Designing an antibody against DNA polymerase III subunit beta

An arginine on a target loop stands out at this site, held between acidic side chains of the antibody's light chain (LC) while the heavy chain (HC) covers nearby strands and a helix. The target is bacterial DNA polymerase III subunit beta, possibly just one domain. All structures and binding outcomes here come from computation, not measurement.

Target: MGLIIESTENKKILITGTDIELQTLYGRVEFAARANGKTLEIALSTFASLEAFEAKASVITTSVPMGNLNVELEAGQAQDLDNSLMYMKAALEQEGYSVIIEE

Starting antibody: VH: EVQLVESGGVVVQPGGSLRLSCAASGFAFSFYSMSWVRQAPGKGLEWVSLIQPVGGTTYYADSVKGRFTISRDNSKNSLYLQMSSLRAEDTALYYCASEVPDPGESIGFALAVWGKGTTVTVSS VL: DIQMTQSPSSLSASVGDRVTITCQASQVIYDELNWYQQKPGKAPKLLIYDATKLHTGVPSRFSGSGSGTDFTFTISSLQPEDIATYYCQQSDDFPWTFGPGTKVDIK

In silico complex, binder last:
Amino acid sequence: MGLIIESTENKKILITGTDIELQTLYGRVEFAARANGKTLEIALSTFASLEAFEAKASVITTSVPMGNLNVELEAGQAQDLDNSLMYMKAALEQEGYSVIIEE
Amino acid sequence: EVQLVESGGVVVQPGGSLRLSCAASGFAFSFYSMSWVRQAPGKGLEWVSLIQPVGGTTYYADSVKGRFTISRDNSKNSLYLQMSSLRAEDTALYYCASEVPDPGESIGFALAVWGKGTTVTVSS
Amino acid sequence: DIQMTQSPSSLSASVGDRVTITCQASQVIYDELNWYQQKPGKAPKLLIYDATKLHTGVPSRFSGSGSGTDFTFTISSLQPEDIATYYCQQSDDFPWTFGPGTKVDIK
Repeated sequence: MGLIIESTENKKILITGTDIELQTLYGRVEFAARANGKTLEIALSTFASLEAFEAKASVITTSVPMGNLNVELEAGQAQDLDNSLMYMKAALEQEGYSVIIEE
Repeated sequence: EVQLVESGGVVVQPGGSLRLSCAASGFAFSFYSMSWVRQAPGKGLEWVSLIQPVGGTTYYADSVKGRFTISRDNSKNSLYLQMSSLRAEDTALYYCASEVPDPGESIGFALAVWGKGTTVTVSS
Repeated sequence: DIQMTQSPSSLSASVGDRVTITCQASQVIYDELNWYQQKPGKAPKLLIYDATKLHTGVPSRFSGSGSGTDFTFTISSLQPEDIATYYCQQSDDFPWTFGPGTKVDIK
């Protein structure tokens, strides 16, 4: 499962160091709980497409951030891929991208 | 360049209200938690409040609960601290700070980026 | 709330000396311990995160050790530019708390 990240009128996707615009990126997330069991770290990796990811292409560096999210969870909240995808989708949407969780 | 710039610090009377602002630039503001940290003259650092990027969950030091409200406007890359019922002990330099890492770091909630602060003086 | 203590409250040392500052948490905080440097009139600067990890661009003479409740910050060879106050801070549980600081001066 991953993210389809799309440019919008208000937020372009540019390959770093170039003027080349992309319409979409494919995003994958990794997540880990910190040792205290309260903080979920969520990392985004971006690829040119789902097909590029499946072909084991390298990550592509663009204007879409690949920074970590750190989320303080309440007791009993799941530390899993589904929640990690939802948090990352929300953060990217707040940056102005259009984001779809892809099966 | 990553920057945080605080504003709004003034002299105010006890019981008064004041709103601080922090303008952020050079990073994806919506990805990171934002904090206020204060320092009274000649004293140590005191964490005041944090707001998470997603869901907007807020946390406060006990000394300010019920009197201060942290908020953010991600469309303006701005963080706010609404202060009310101000007391003399709220006199401090107020810093805006965030967990923005350098590339390749996983720093958790460590405060890597700080503004220069804005001074609040509560005096009659 | 988690109380943080630091020792000593102040120290003076010569250039080239090894400096050690300790920090103690009132409960287990795992490795959620950060160290900051604050020079007079300046904002704090992150030096060490996760108890032991050096932040990018921080000189290698700075180091941290410990876990759980007892933590140590070390400057292996004190330099004139290291005159500052050093703070530990826990980020394990809200409210986050700082230690009271350790002022480091040159003799």

Numbering is sequential along each chain. Antibody residues carry HC or LC, and unprefixed ones belong to the target. Each design mutates the template, the best design so far.

Initially, LC Glu32 and LC Asp50 form salt bridges with that arginine, Arg34. HC Phe31 rests among Pro65, Leu69, Met88, Ala91, Leu92 and Glu95, while HC Ser106 hydrogen-bonds to Glu41 and Asn68.

1. Problem: What follows from HC serine 30 to arginine, HC serine 106 to glycine and LC tyrosine 30 to leucine? Solution: The design underperforms badly in silico. In CDR-H1, arginine trades hydrogen bonds to Glu95 for a salt bridge. In CDR-H3, glycine has no hydroxyl for Glu41 and Asn68, and in CDR-L1, leucine keeps Ala35 but loses Asn36. These losses may outweigh the new charge pair.

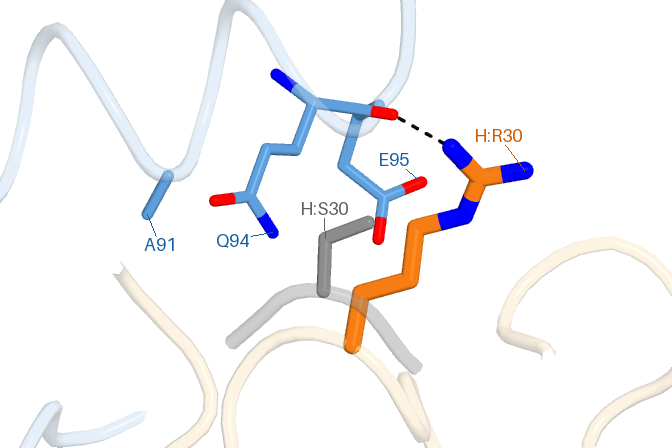
HC serine 30 to arginine beside Ala91, Gln94 and Glu95, with the old side chain gray, the new one orange and target residues blue. Throughout, dashed lines are the polar contacts of just the one model drawn; the description keeps to bonds found in a majority of the models.

2. Problem: How do HC serine 106 to tyrosine and LC phenylalanine 94 to aspartate fare? Solution: They are predicted to weaken binding. Tyrosine lies against Glu41 and Asn68 without serine's hydrogen bonds. In CDR-L3, aspartate gives up the ring's contact with Glu72, perhaps because the acids repel.

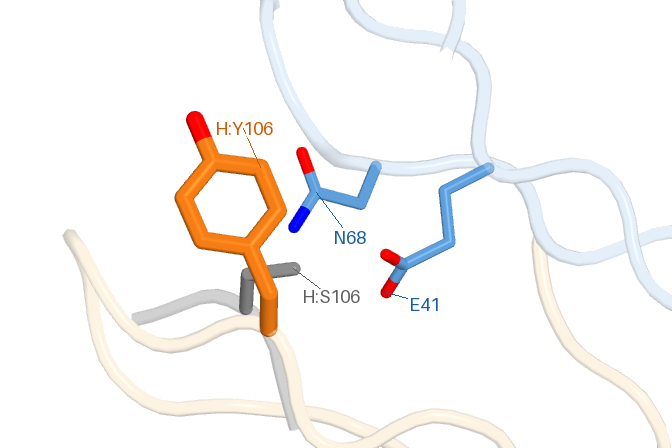
HC serine 106 to tyrosine, with Glu41 and Asn68.

3. Problem: What about HC phenylalanine 31 to asparagine, HC glutamine 52 to arginine and LC aspartate 92 to tyrosine? Solution: Binding becomes far less likely, by the model, which cannot place the antibody reliably. The mutations remove a ring from a largely hydrophobic patch, a CDR-H2 amide bonded to Glu72's backbone, and an acid engaging Asn36 and Lys38. Any could matter.

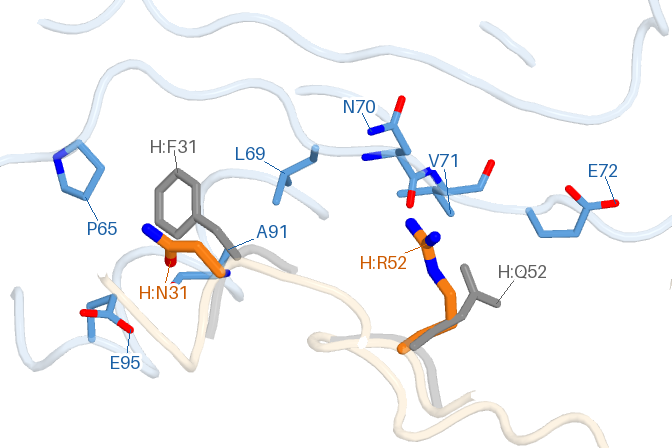
HC phenylalanine 31 to asparagine and HC glutamine 52 to arginine, overlaid on the template's pose near Pro65, Leu69 and Glu72.

4. Problem: What happens with HC phenylalanine 31 to tyrosine, HC glutamine 52 to phenylalanine and LC glutamate 32 to aspartate? Solution: These are expected to hurt greatly, and no trustworthy arrangement emerges. Tyrosine's hydroxyl may suit the hydrophobic patch poorly, phenylalanine's ring cannot replace glutamine's hydrogen bond, and aspartate has less reach toward Arg34.

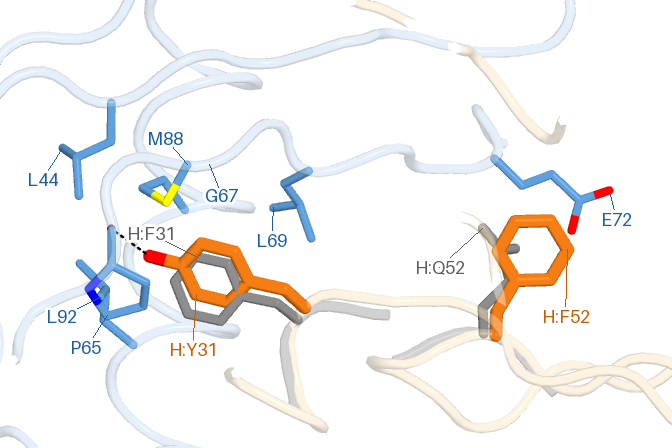
HC phenylalanine 31 to tyrosine and HC glutamine 52 to phenylalanine, near Leu69, Glu72, Met88 and Leu92.

5. Problem: Do HC alanine 28 to serine and HC glutamate 99 to asparagine matter? Solution: Predicted binding is about unchanged. Serine keeps Pro65 and lets go of Glu95, while HC position 99 only grazes Asn70 either way. HC Phe29 loses its backbone hydrogen bond to Glu95, apparently at little cost.

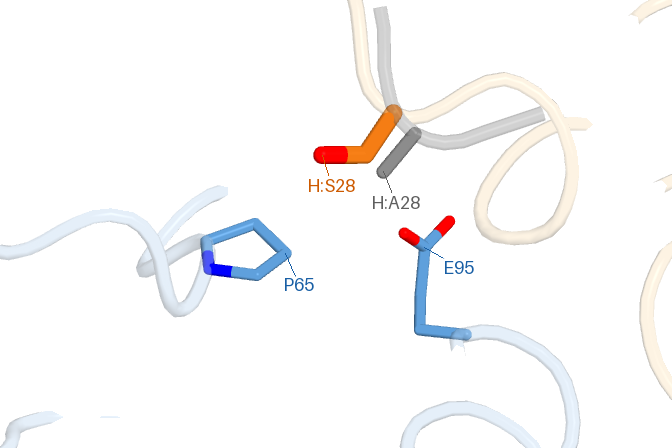
HC alanine 28 to serine, with Pro65 and Glu95.

6. Problem: What comes of HC phenylalanine 31 to leucine with LC phenylalanine 94 to lysine? Solution: The pair underperforms in silico. Leucine retains Pro65 and Ala91 but loses Leu69, Met88, Leu92 and Glu95, suggesting that hydrophobicity needs sufficient size here. Lysine gains a salt bridge to Glu72, but HC Gln52 loses its hold on that residue.

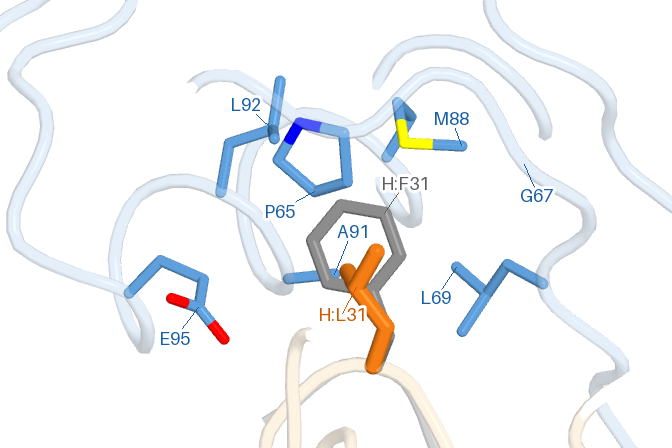
HC phenylalanine 31 to leucine, among Pro65, Leu69, Met88, Ala91 and Leu92.

7. Problem: How does HC serine 30 to arginine do alongside HC serine 33 to threonine? Solution: The model finds this design less likely to bind. Arginine pairs with Glu95 but leaves Gln94 and approaches Lys11, which may repel it. Threonine, like the serine before it, just brushes Asn70.

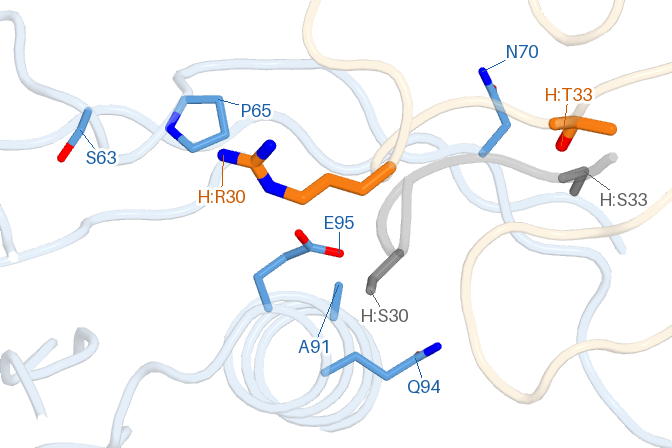
HC serine 30 to arginine and HC serine 33 to threonine, with Pro65, Asn70, Gln94 and Glu95.

8. Problem: What is the effect of HC phenylalanine 29 to arginine, HC tyrosine 59 to lysine and HC glutamate 105 to tyrosine? Solution: Weaker binding is predicted. Arginine loses the backbone bond to Glu95, lysine drops a faint contact with Glu72, and tyrosine stays marginal at Asn68. These small changes explain little, though HC Gln52 also loses its bond to Glu72.

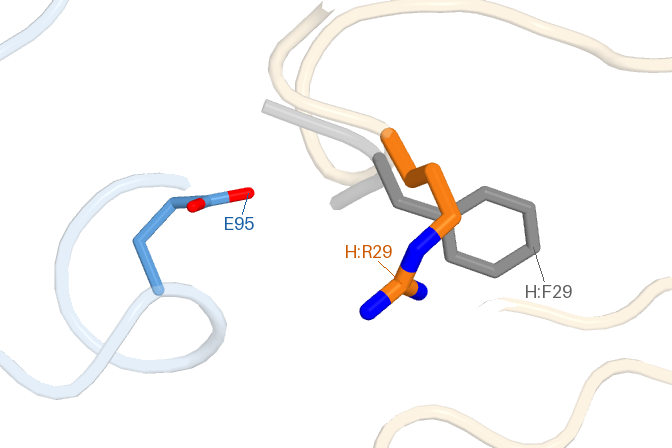
HC phenylalanine 29 to arginine, beside Glu95.

9. Problem: Where do HC valine 54 to proline and LC glutamate 32 to aspartate lead? Solution: The design roughly matches the template in silico. On the helix, proline keeps Ala90 but releases Tyr87 and Ala91. The shorter acid still reaches Arg34, and LC Asp31 joins it, possibly offsetting that loss.

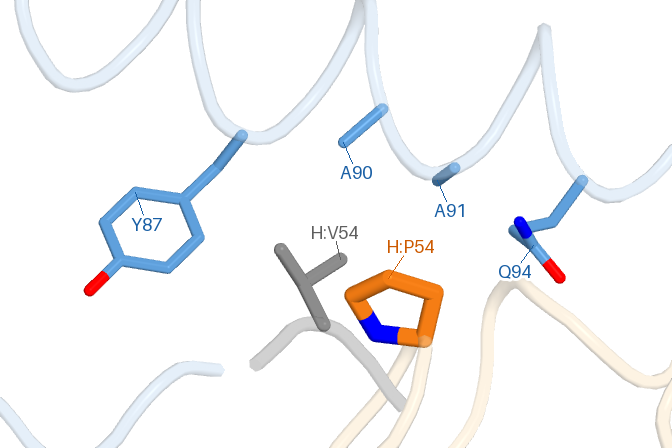
HC valine 54 to proline, with Tyr87, Ala90, Ala91 and Gln94.

10. Problem: And HC serine 106 to proline with LC glutamate 32 to tryptophan? Solution: The combination is expected to hurt. Proline cannot donate a hydrogen bond and scarcely meets Asn68. Tryptophan leans on Arg34 and Glu41 but forfeits the salt bridge, so bulk seems a poor substitute for these polar contacts.

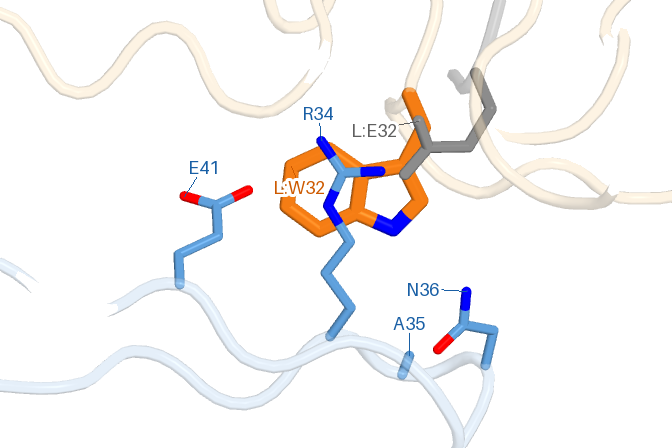
LC glutamate 32 to tryptophan, with Arg34, Ala35, Asn36 and Glu41.

11. Problem: What results from HC phenylalanine 29 to histidine, LC tyrosine 30 to methionine and LC aspartate 50 to glutamate? Solution: They are predicted to weaken binding. Methionine preserves contact with Ala35 and Asn36, and glutamate in CDR-L2 still pairs with Arg34. Histidine loses the backbone bond to Glu95, but design 5 tolerated that, so the contacts leave this result unexplained.

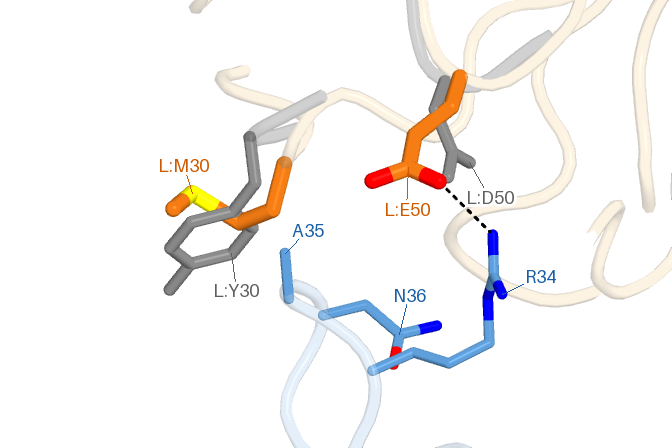
LC tyrosine 30 to methionine and LC aspartate 50 to glutamate, with Arg34, Ala35 and Asn36.

12. Problem: How do HC tyrosine 32 to asparagine, HC glutamine 52 to lysine and LC aspartate 50 to glutamate compare? Solution: They underperform the template in silico. Asparagine, like tyrosine, hardly reaches Asn68, and glutamate maintains the Arg34 salt bridge. Lysine loses the bond to Glu72's backbone, a plausible cost that its complementary charge does not repay.

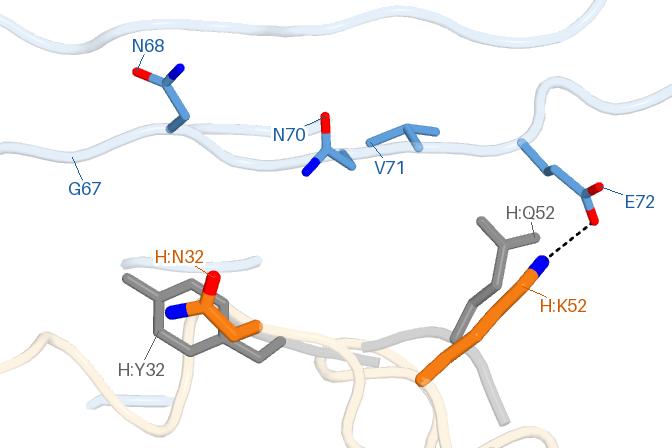
HC glutamine 52 to lysine and HC tyrosine 32 to asparagine, with Asn68, Asn70 and Glu72.

13. Problem: What of HC tyrosine 32 to isoleucine, HC glutamine 52 to tyrosine and LC tyrosine 30 to glutamine? Solution: By the model, this design is much less likely to bind, and its placement is uncertain. It alters a light contact near Gly67, the amide at Glu72 and the ring against Ala35 and Asn36. Every replacement of HC Gln52 has accompanied a decline, which suggests its amide matters, though it never changes alone.

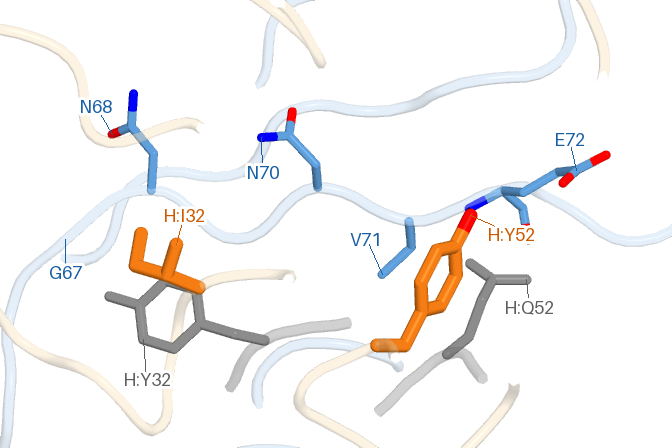
HC glutamine 52 to tyrosine and HC tyrosine 32 to isoleucine, with Gly67, Asn68 and Glu72.

14. Problem: What happens with HC tyrosine 32 to arginine, HC serine 106 to arginine and LC tyrosine 30 to histidine? Solution: The design outperforms in silico and becomes the template, carrying all three forward. HC Arg32 hydrogen-bonds to Asn68's backbone, which tyrosine only skimmed. HC Arg106 forms a salt bridge with Glu41, supplying a polar link that glycine, tyrosine and proline lacked. Histidine keeps Ala35 and Asn36, and HC Pro53 gains Leu69 and a backbone bond to Gln94. No single mutation can take the credit.

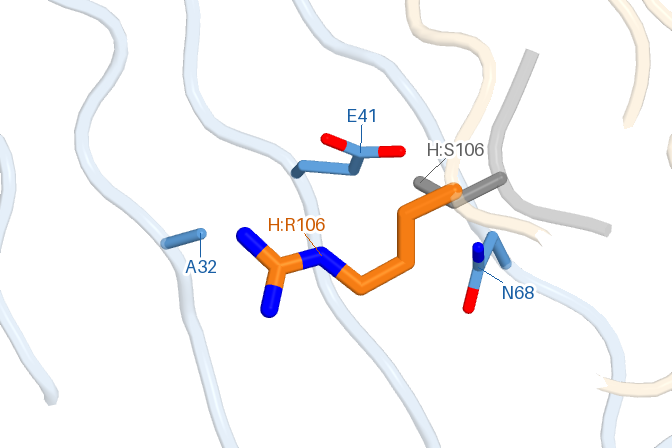
HC serine 106 to arginine, with Ala32, Glu41 and Asn68.

15. Problem: How does this template respond to HC alanine 28 to histidine, HC arginine 32 to leucine and HC isoleucine 107 to glutamine? Solution: Predicted binding stays about level, and the template stands. Histidine still meets Pro65, and glutamine remains peripheral to Glu41. Leucine loses the Asn68 bond, which is either dispensable or offset by gains such as HC Glu99 bonding to Asn70.

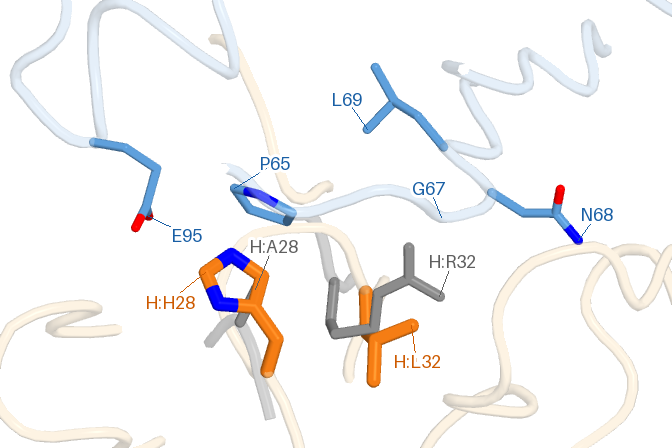
HC alanine 28 to histidine and HC arginine 32 to leucine, with Pro65, Asn68 and Glu95.

16. Problem: What do HC serine 30 to tyrosine and LC glutamate 32 to aspartate bring? Solution: They are predicted to strengthen binding, and both are kept. Tyrosine exchanges a hydrogen bond to Glu95 for packing against Pro65 and Glu95, while aspartate preserves the Arg34 salt bridge. HC Phe31 gains Asn68 and loses Leu92. The new ring plausibly helps, but is not tested alone.

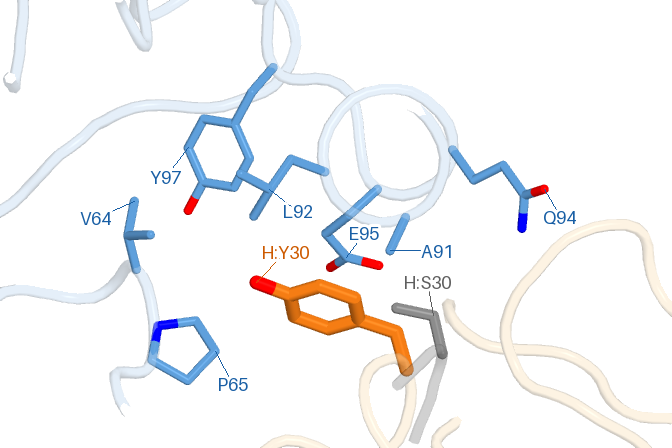
HC serine 30 to tyrosine, with Pro65, Gln94, Glu95 and Tyr97.

Design 16 is the best overall and outperforms the start in silico, with a confidently modelled interface. It combines HC Tyr30, HC Arg32, HC Arg106, LC His30 and LC Asp32.

Final antibody: VH: EVQLVESGGVVVQPGGSLRLSCAASGFAFYFRSMSWVRQAPGKGLEWVSLIQPVGGTTYYADSVKGRFTISRDNSKNSLYLQMSSLRAEDTALYYCASEVPDPGERIGFALAVWGKGTTVTVSS VL: DIQMTQSPSSLSASVGDRVTITCQASQVIHDDLNWYQQKPGKAPKLLIYDATKLHTGVPSRFSGSGSGTDFTFTISSLQPEDIATYYCQQSDDFPWTFGPGTKVDIK

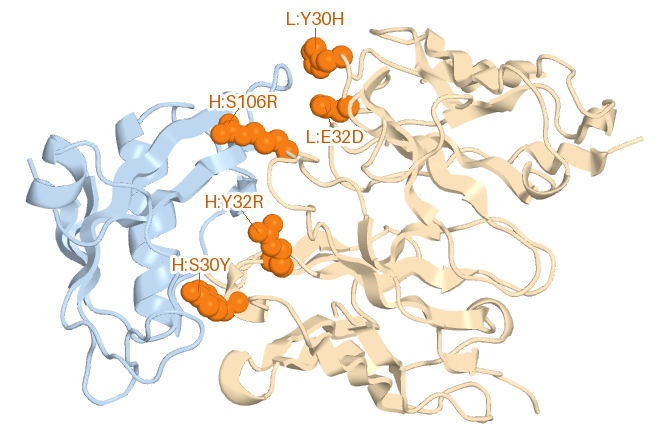
The final complex, with the target pale blue, the antibody pale orange and side chains that differ from the start as orange spheres.

What does this target want? The predictions favor phenylalanine at HC 31 against Pro65, Leu69 and Met88, tyrosine at HC 30 beside it, and glutamine at HC 52 bonded to Glu72's backbone. They favor arginine at HC 106, which in the final model pairs with the target's Glu30 rather than Glu41. Arg34 suits a cluster of acids, finally LC Asp31, LC Asp32 and LC Asp50. HC Gly108 and HC Phe109 hold the strand around Asn70, though neither is varied.

With the caveat that mutations always come in groups, the predictions argue against replacing HC Phe29, HC Phe31, HC Gln52 or LC Phe94, lengthening LC Asp50, or giving up polar contacts at HC 106 and LC 32. They also discourage chasing every target acid, since new salt bridges from HC Arg30 and LC Lys94 appear only in designs that underperform in silico.